Biochemist: The target is a type II toxin-antitoxin system toxin of the RelE/ParE family, from an Actinomycetota bacterium, and the binder is a nanobody, numbered sequentially.

Target: MKVLQTPTFERKYKKLNRNELSLLNEAIDAVIDNPQIGELKRGDLGDIRVYKARTGRREVLLAYLSAGNSLKLLDFGSHENFYRGLKRRLR

Starting design: QVQLQESGGGLVQAGGSLRLSCAASGSDVTIRIMGWYRQAPGKEREFVATIKRSGNTNYADSVKGRFTISRDNAKNTVYLQMNSLKPEDTAVYYCAVEALDFGLSDILYEYWGQGTQVTVSS

Predicted starting complex, target first:
């Protein structure tokens, strides 16, 4: 399996504190182990999947593409407006 | 890149114990899975044990109940406690990790240590 990332993902990933990083890493692990786990967002988002990981009051949304034996990590966020920002950036 | 440093190998009598350690280091990396493999002379490399960041473990049948894998996520270090050692456990033990290496174009990558010799005498 190939796992790729966008420049946005790399830049944001490097800025996370320990607790944020732990939750995001848990989300990434889940998606690598099961690429179909995220909800498919057909239409405007170009078949992007989004997986939500949660611990206590914290949550992270992980946006990715899964095709064949490849996974592309697109973006992540923790707010309901995440989808609007993602759509704007990835058209 | 990830660098792996194994330690803790040596000579021990049958029934004895050893503890192997492997520290993973590197910039822009996240270690997903850490594990141990072994290769006896004239044999293929075989799986021994793995541990995920969550703490979930998996063991080869030949070592269940005798070997315990653990990890320290803060130090990116994996340990293998080997008890009730048998001559059949004699091998070079390799640390291996599956990592997200954000310095690569394909960020999911497998890294291997140099190996540490374990010799169990009868």
């Amino acid at each position: 399996m190939k796992v790729l990332q966008t420049p946005t993902f790399e830049r944001k990933y490097k800025k996370l504190n320990r607790n944020e990083l732990s939750l995001l890493n848990e989300a990434i692990d889940a998606v690598i182990d099961n690429p179909q786990i995220g909800e498919l967002k057909r239409g405007d988002l170009g078949d992007i999947r989004v997986y939500k990981a949660r611990t206590g009051r914290r949550e992270v949304l992980l946006a990715y593409l899964s095709a064949g034996n490849s996974l592309k990590l697109l973006d992540f966020g923790s707010h309901e407006n995440f989808y609007r920002g993602l759509k704007r950036r990835l058209r | 890149q990830v660098q792996l440093q194994e330690s803790g190998g040596g000579l021990v009598q049958a029934g004895g114990s050893l503890r192997l350690s492997c520290a993973a280091s590197g910039s822009d990396v996240t270690i997903r899975i850490m594990g141990w493999y072994r290769q006896a002379p004239g044999k293929e490399r075989e799986f021994v044990a793995t541990i995920k960041r969550s703490g979930n473990t998996n063991y080869a049948d030949s070592v269940k109940g005798r070997f315990t894998i653990s990890r320290d996520n803060a130090k990116n270090t994996v340990y293998l406690q080997m008890n009730s050692l048998k001559p059949e456990d004699t091998a070079v033990y390799y640390c291996a990790v599956e990592a997200l290496d954000f310095g690569l174009s394909d960020i999911l990558y497998e890294y291997w240590g140099q190996g540490t010799q374990v010799t169990v005498s009868s």

How does it sit?

Structural biologist: All structures and binding outcomes here are computed, and none has been measured. The binder's Arg32 in CDR1 and Lys52 and Arg53 in CDR2 form salt bridges with the target's helical Asp29 and Asp33, while Thr30 hydrogen-bonds to target Tyr13. In CDR3, Leu100 lies against target Ile28 and Ile32, Phe102 meets Phe9 and Tyr13, and residues 106 to 108 follow the target strand around Val3. This design is our first reference.

Biochemist: Will the target be bound less tightly after Thr30→Ile and Arg32→His in CDR1?

Structural biologist: Yes, far less tightly, by prediction. No reliable pose emerges. Isoleucine lacks the hydroxyl that bonded to target Tyr13, and histidine, short and mostly neutral, is a poor stand-in for an arginine bridging target Asp29 and Asp33. Either could be responsible.

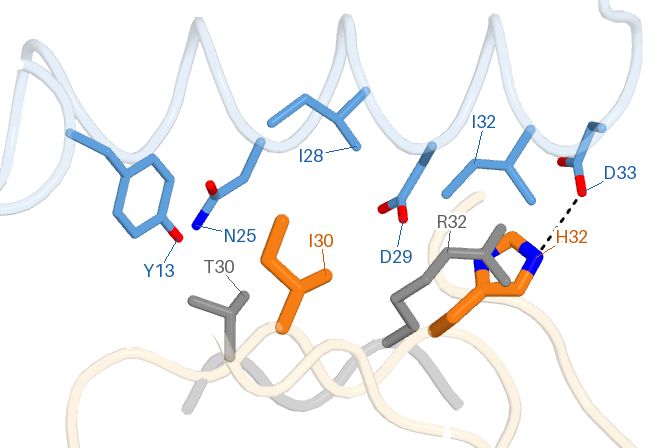
Thr30→Ile and Arg32→His near target Tyr13, Asp29 and Asp33, with old side chains gray, new ones orange and target residues blue. Dashes in these pictures mark polar contacts in a single prediction; the text follows the consensus of the predictions, so the two can differ.

Biochemist: Would Arg32→Gln with Ser105→Met in CDR3 make a stronger or weaker candidate?

Structural biologist: Much weaker, the prediction suggests, with no dependable placement. Ser105 only grazed target Val3 and Leu4, so I suspect the lost arginine charge, though methionine's bulk may contribute.

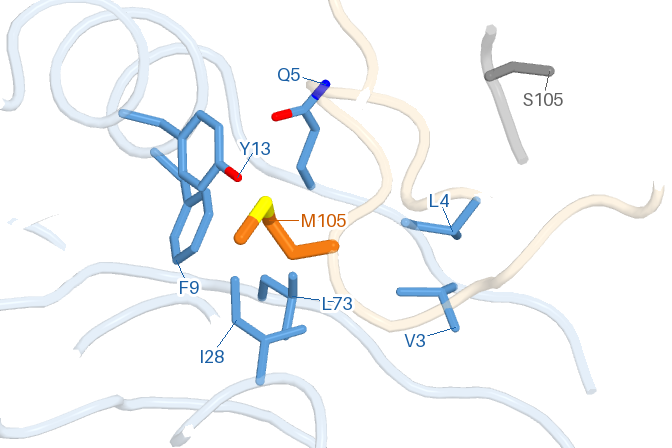
Ser105→Met, overlaid on the reference pose, near target Val3, Leu4 and Gln5.

Biochemist: How would Ile107→Val and Leu108→Arg in CDR3 change the interaction?

Structural biologist: They are predicted to strengthen it, and this mutant becomes the reference. Both positions keep their contacts, including the backbone pairing of 107 with target Val3. Elsewhere, Ser105 pairs with the backbone of target Gln5 and Phe102 reaches target Ile28 and Leu73, while Leu100 leaves Ile28 and Asp106 lets go of target Lys2 and Val3. The loop may be settling better along the strand.

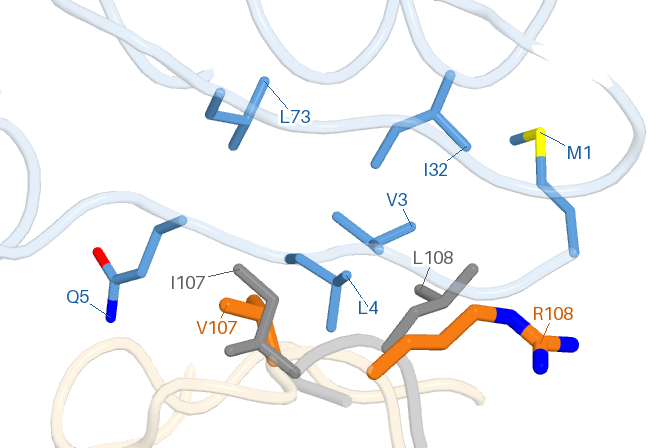
Ile107→Val and Leu108→Arg beside target Met1, Val3 and Gln5.

Biochemist: How is the favourability of binding affected by Arg53→His and Phe102→Ile?

Structural biologist: It falls sharply in the prediction, and the pose becomes uncertain. Arg53 paired with target Asp29, and Phe102's ring nestled among target Phe9, Tyr13, Ile28 and Leu73. A charge and an aromatic surface disappear together, so their costs can't be separated.

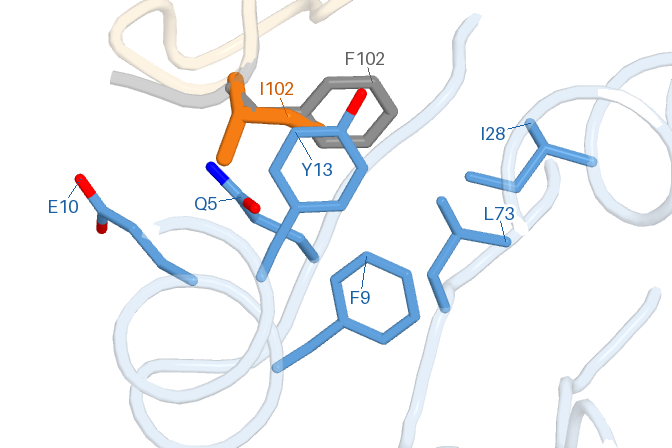
Phe102→Ile among target Phe9, Tyr13, Ile28 and Leu73.

Biochemist: Do Ser105→Asp and Asp106→Gln improve binding, or are they a liability?

Structural biologist: They improve predicted binding, giving a new reference. Gln106 keeps the contact with target Leu4 and adds Lys2. Asp105 preserves the backbone pairing with target Gln5 but brings negative charge near target Glu10. Perhaps the glutamine outweighs that repulsion, though neither substitution appears alone.

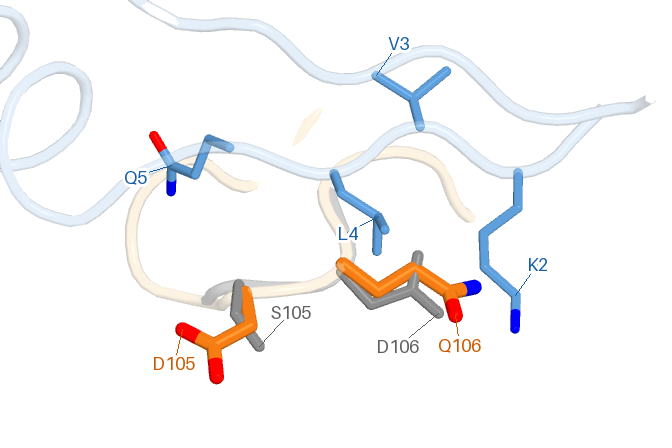
Ser105→Asp and Asp106→Gln along target Lys2, Leu4 and Gln5.

Biochemist: Will the target be held less tightly after Leu104→Gly and Asp105→Ser?

Structural biologist: No, more tightly, as modelled, so both carry into the reference. Serine removes the like charge near target Glu10, and glycine keeps the backbone bond to target Gln5, which needs no side chain. Val107 gains target Leu4 as Gln106 loses it, and Phe102 trades target Leu73 for Gln5. Charge relief and added flexibility are both plausible causes.

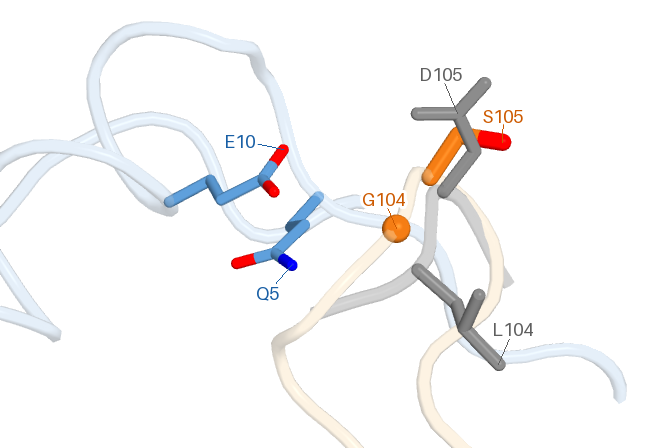
Leu104→Gly and Asp105→Ser near target Gln5 and Glu10.

Biochemist: Is a mutant with Asp101→Asn and Arg108→Asp a stronger or weaker candidate?

Structural biologist: Far weaker, computationally. Asp101 only brushed target Gln5, and asparagine makes no lasting contact. In the current reference, Arg108 hydrogen-bonds to the backbone of target Met1. Asp108 exchanges that for a bond to Val3 and contact with Lys2. The charge reversal may matter, but these contacts hardly explain so large a drop.

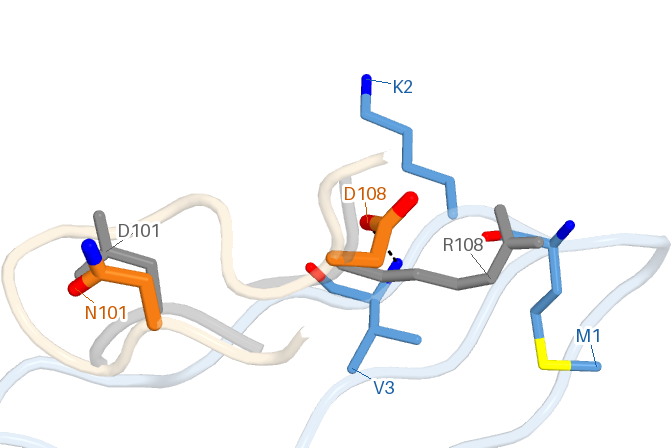
Asp101→Asn and Arg108→Asp, with target Met1, Lys2 and Val3.

Biochemist: What would Arg32→Ser and Ser105→Asn do to the interaction?

Structural biologist: They are expected to weaken it greatly. Asn105 still pairs with target Gln5, but Ser32 scarcely reaches target Asp29, losing the salt bridges and the packing against target Ile32. That points toward position 32.

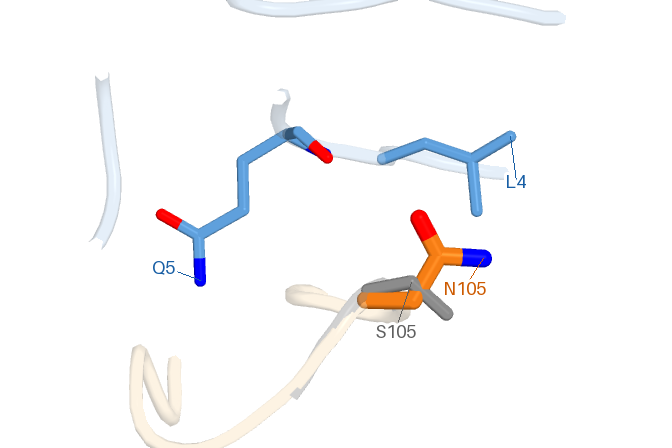
Ser105→Asn beside target Leu4 and Gln5.

Biochemist: How does the favourability of binding respond to Ser105→Lys and Arg108→Ser?

Structural biologist: It goes down in the model. Lys105 keeps the pairing with target Gln5 without forming a salt bridge to Glu10. Ser108 retains the bond to target Met1 and adds bonds to Val3, while Gln106 regains target Leu4 and Phe102 loses its packing on Gln5. The contacts give no clear reason for the decline.

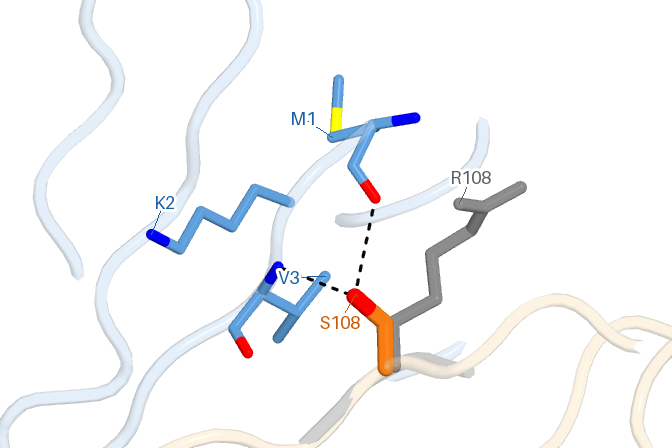
Arg108→Ser beside target Met1, Lys2 and Val3.

Biochemist: Are Phe102→Thr and Arg108→Lys an improvement or a liability?

Structural biologist: A serious predicted liability. Thr102 keeps its backbone bond to target Gln5 but packs only against Tyr13, leaving Phe9 and Ile28. Lys108 preserves arginine's contacts and adds target Ile32, as Leu100 shifts from Ile32 to Ile28. Losing the ring from that hydrophobic patch seems the likelier cause.

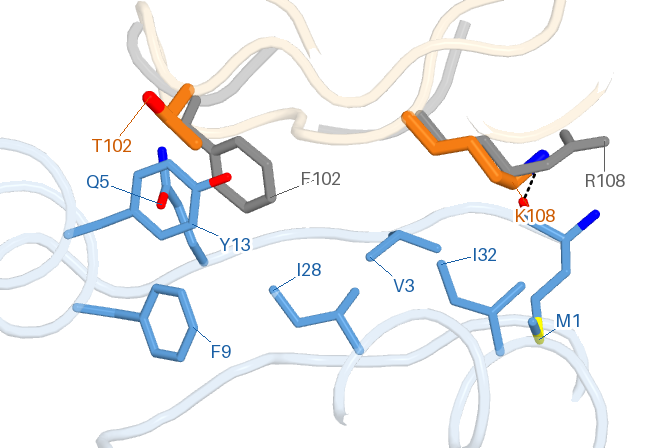
Phe102→Thr and Arg108→Lys, with target Met1, Val3, Phe9, Tyr13 and Ile28.

Biochemist: Will binding be less tight after Phe102→Trp and Arg108→Asn?

Structural biologist: Yes, less tight, according to the prediction. Yet tryptophan keeps phenylalanine's contacts, reaches target Leu73 and hydrogen-bonds to Tyr13. Asn108 bonds to the backbone at target Met1 and Val3, and Gln106 gains target Lys2 and Leu4. The added contacts leave the result unexplained, and either substitution could be the cause.

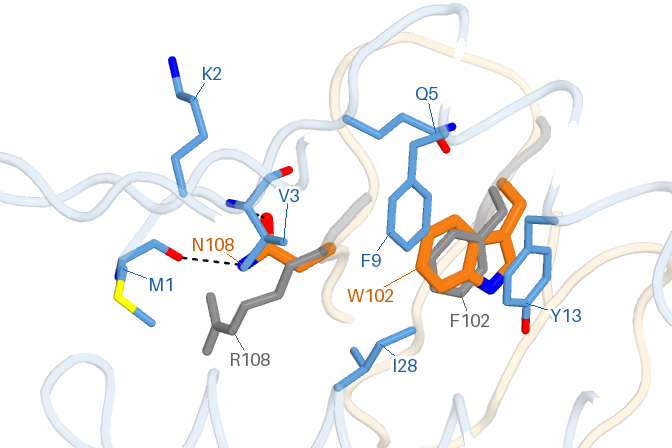
Phe102→Trp and Arg108→Asn, with target Met1, Val3, Phe9 and Tyr13.

Biochemist: Would Gly104→Asn with Val107→Asn be a stronger or weaker candidate?

Structural biologist: Much weaker, it seems from the modelling, which finds no convincing pose. Val107 lay across target Val3, Leu4 and Gln5. Asparagine is polar and less inclined to form strands, which may disrupt that pairing. At 104 it may also restrict the loop.

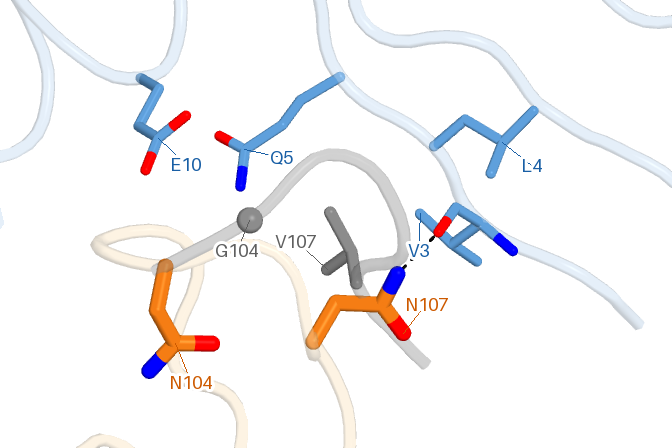
Gly104→Asn and Val107→Asn near target Val3, Leu4, Gln5 and Glu10.

Biochemist: How would Gln106→Arg and Val107→Phe alter the interaction?

Structural biologist: They would weaken it severely, by prediction, again leaving the placement unresolved. Gln106 only skimmed target Val3 and Leu4. A ring at 107 may be too bulky where valine and isoleucine fit, and arginine could be repelled by target Lys2.

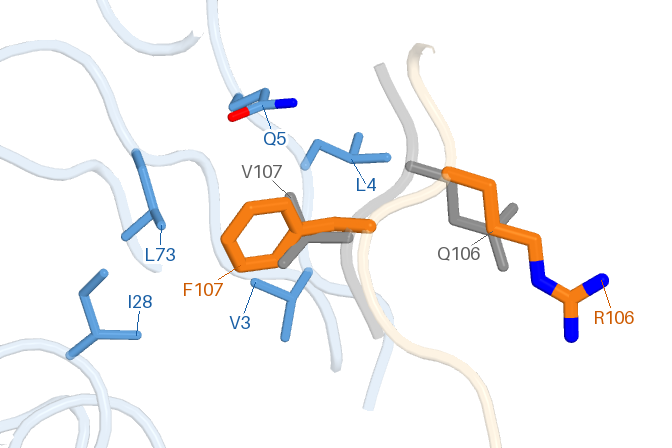
Gln106→Arg and Val107→Phe near target Val3, Leu4 and Gln5.

Biochemist: What happens to the favourability of binding with Gln106→Ser and Arg108→Leu?

Structural biologist: The computed favourability goes down. Ser106 is as peripheral as glutamine was. Leu108 still rests on target Val3, but its side chain cannot hydrogen-bond to Met1, and Leu100 slips off target Ile32. Those losses may contribute.

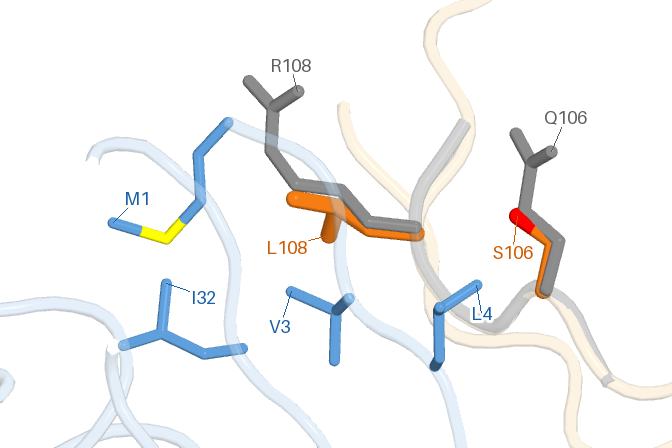
Gln106→Ser and Arg108→Leu near target Met1, Val3 and Ile32.

Biochemist: Do Arg32→Lys and Arg108→Glu help binding, or are they a liability?

Structural biologist: They are a major liability in the prediction, with no trustworthy pose. Lysine keeps the charge but lacks the broad guanidinium group that spanned target Asp29 and Asp33. Glutamate simultaneously reverses the charge beside target Met1, so lysine alone might still be tolerated.

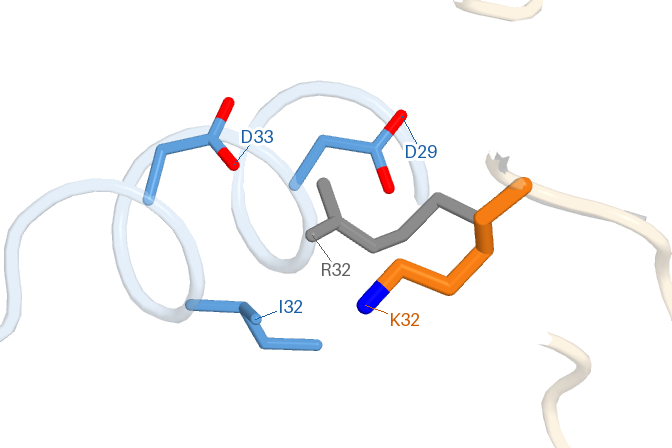
Arg32→Lys, overlaid on the reference pose, near target Asp29, Ile32 and Asp33.

Biochemist: Will the target be bound less tightly after Thr30→Ala and Arg32→Thr?

Structural biologist: Yes, far less tightly, as computed. Thr30 now only grazes target Tyr13, so alanine forfeits little. Thr32 hardly reaches target Asp29 and forms no salt bridge, which probably accounts for most of the loss.

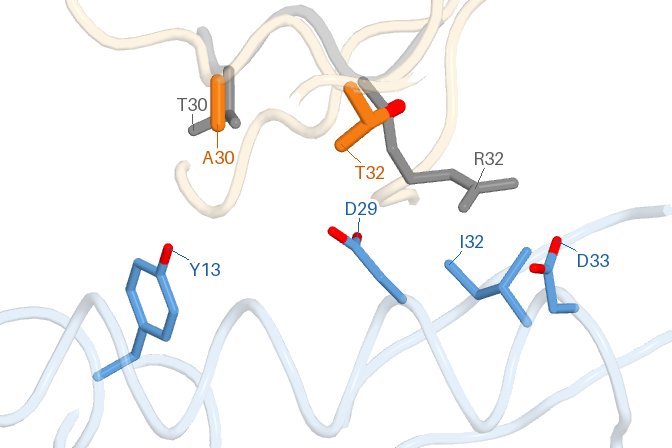
Thr30→Ala and Arg32→Thr near target Tyr13, Asp29 and Asp33.

Biochemist: Which design comes out best?

Structural biologist: The reference carrying Leu104→Gly, Asp106→Gln, Ile107→Val and Leu108→Arg. It is predicted to bind far better than the start, with moderate confidence in its interface.

Final design: QVQLQESGGGLVQAGGSLRLSCAASGSDVTIRIMGWYRQAPGKEREFVATIKRSGNTNYADSVKGRFTISRDNAKNTVYLQMNSLKPEDTAVYYCAVEALDFGGSQVRYEYWGQGTQVTVSS

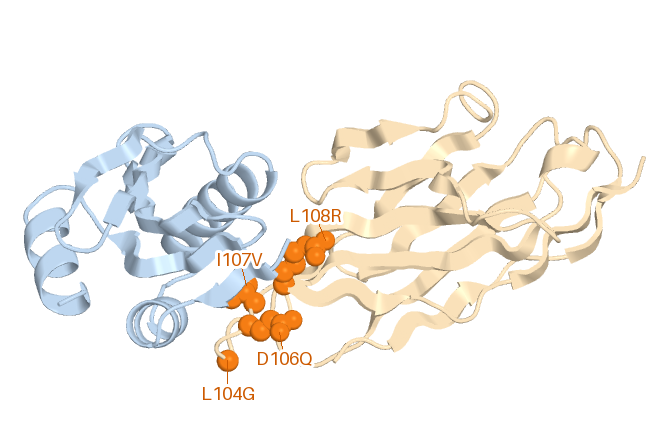
The final complex, target pale blue and binder pale orange, with side chains that differ from the start as orange spheres.

Biochemist: So what does this target want from a binder?

Structural biologist: The predictions favour positive side chains facing target Asp29 and Asp33: the binder's Arg32, Lys52 and Arg53. Every mutant replacing Arg32 fares far worse. They also favour hydrophobic cover for the helices, with Leu100 on target Ile32 and an aromatic ring, preferably Phe102, against target Phe9, Tyr13 and Ile28.

Along the target strand, they favour backbone bonds from small residues at binder positions 104 and 105 to target Gln5, a compact branched hydrophobe at 107 paired with target Val3, and arginine at 108 reaching target Met1. They argue against shortening 32, losing the ring at 102, asparagine or phenylalanine at 107, acids at 108 and perhaps negative charge near target Glu10. Extra contacts alone don't ensure better predicted binding, and because the substitutions come in pairs, each preference remains an inference.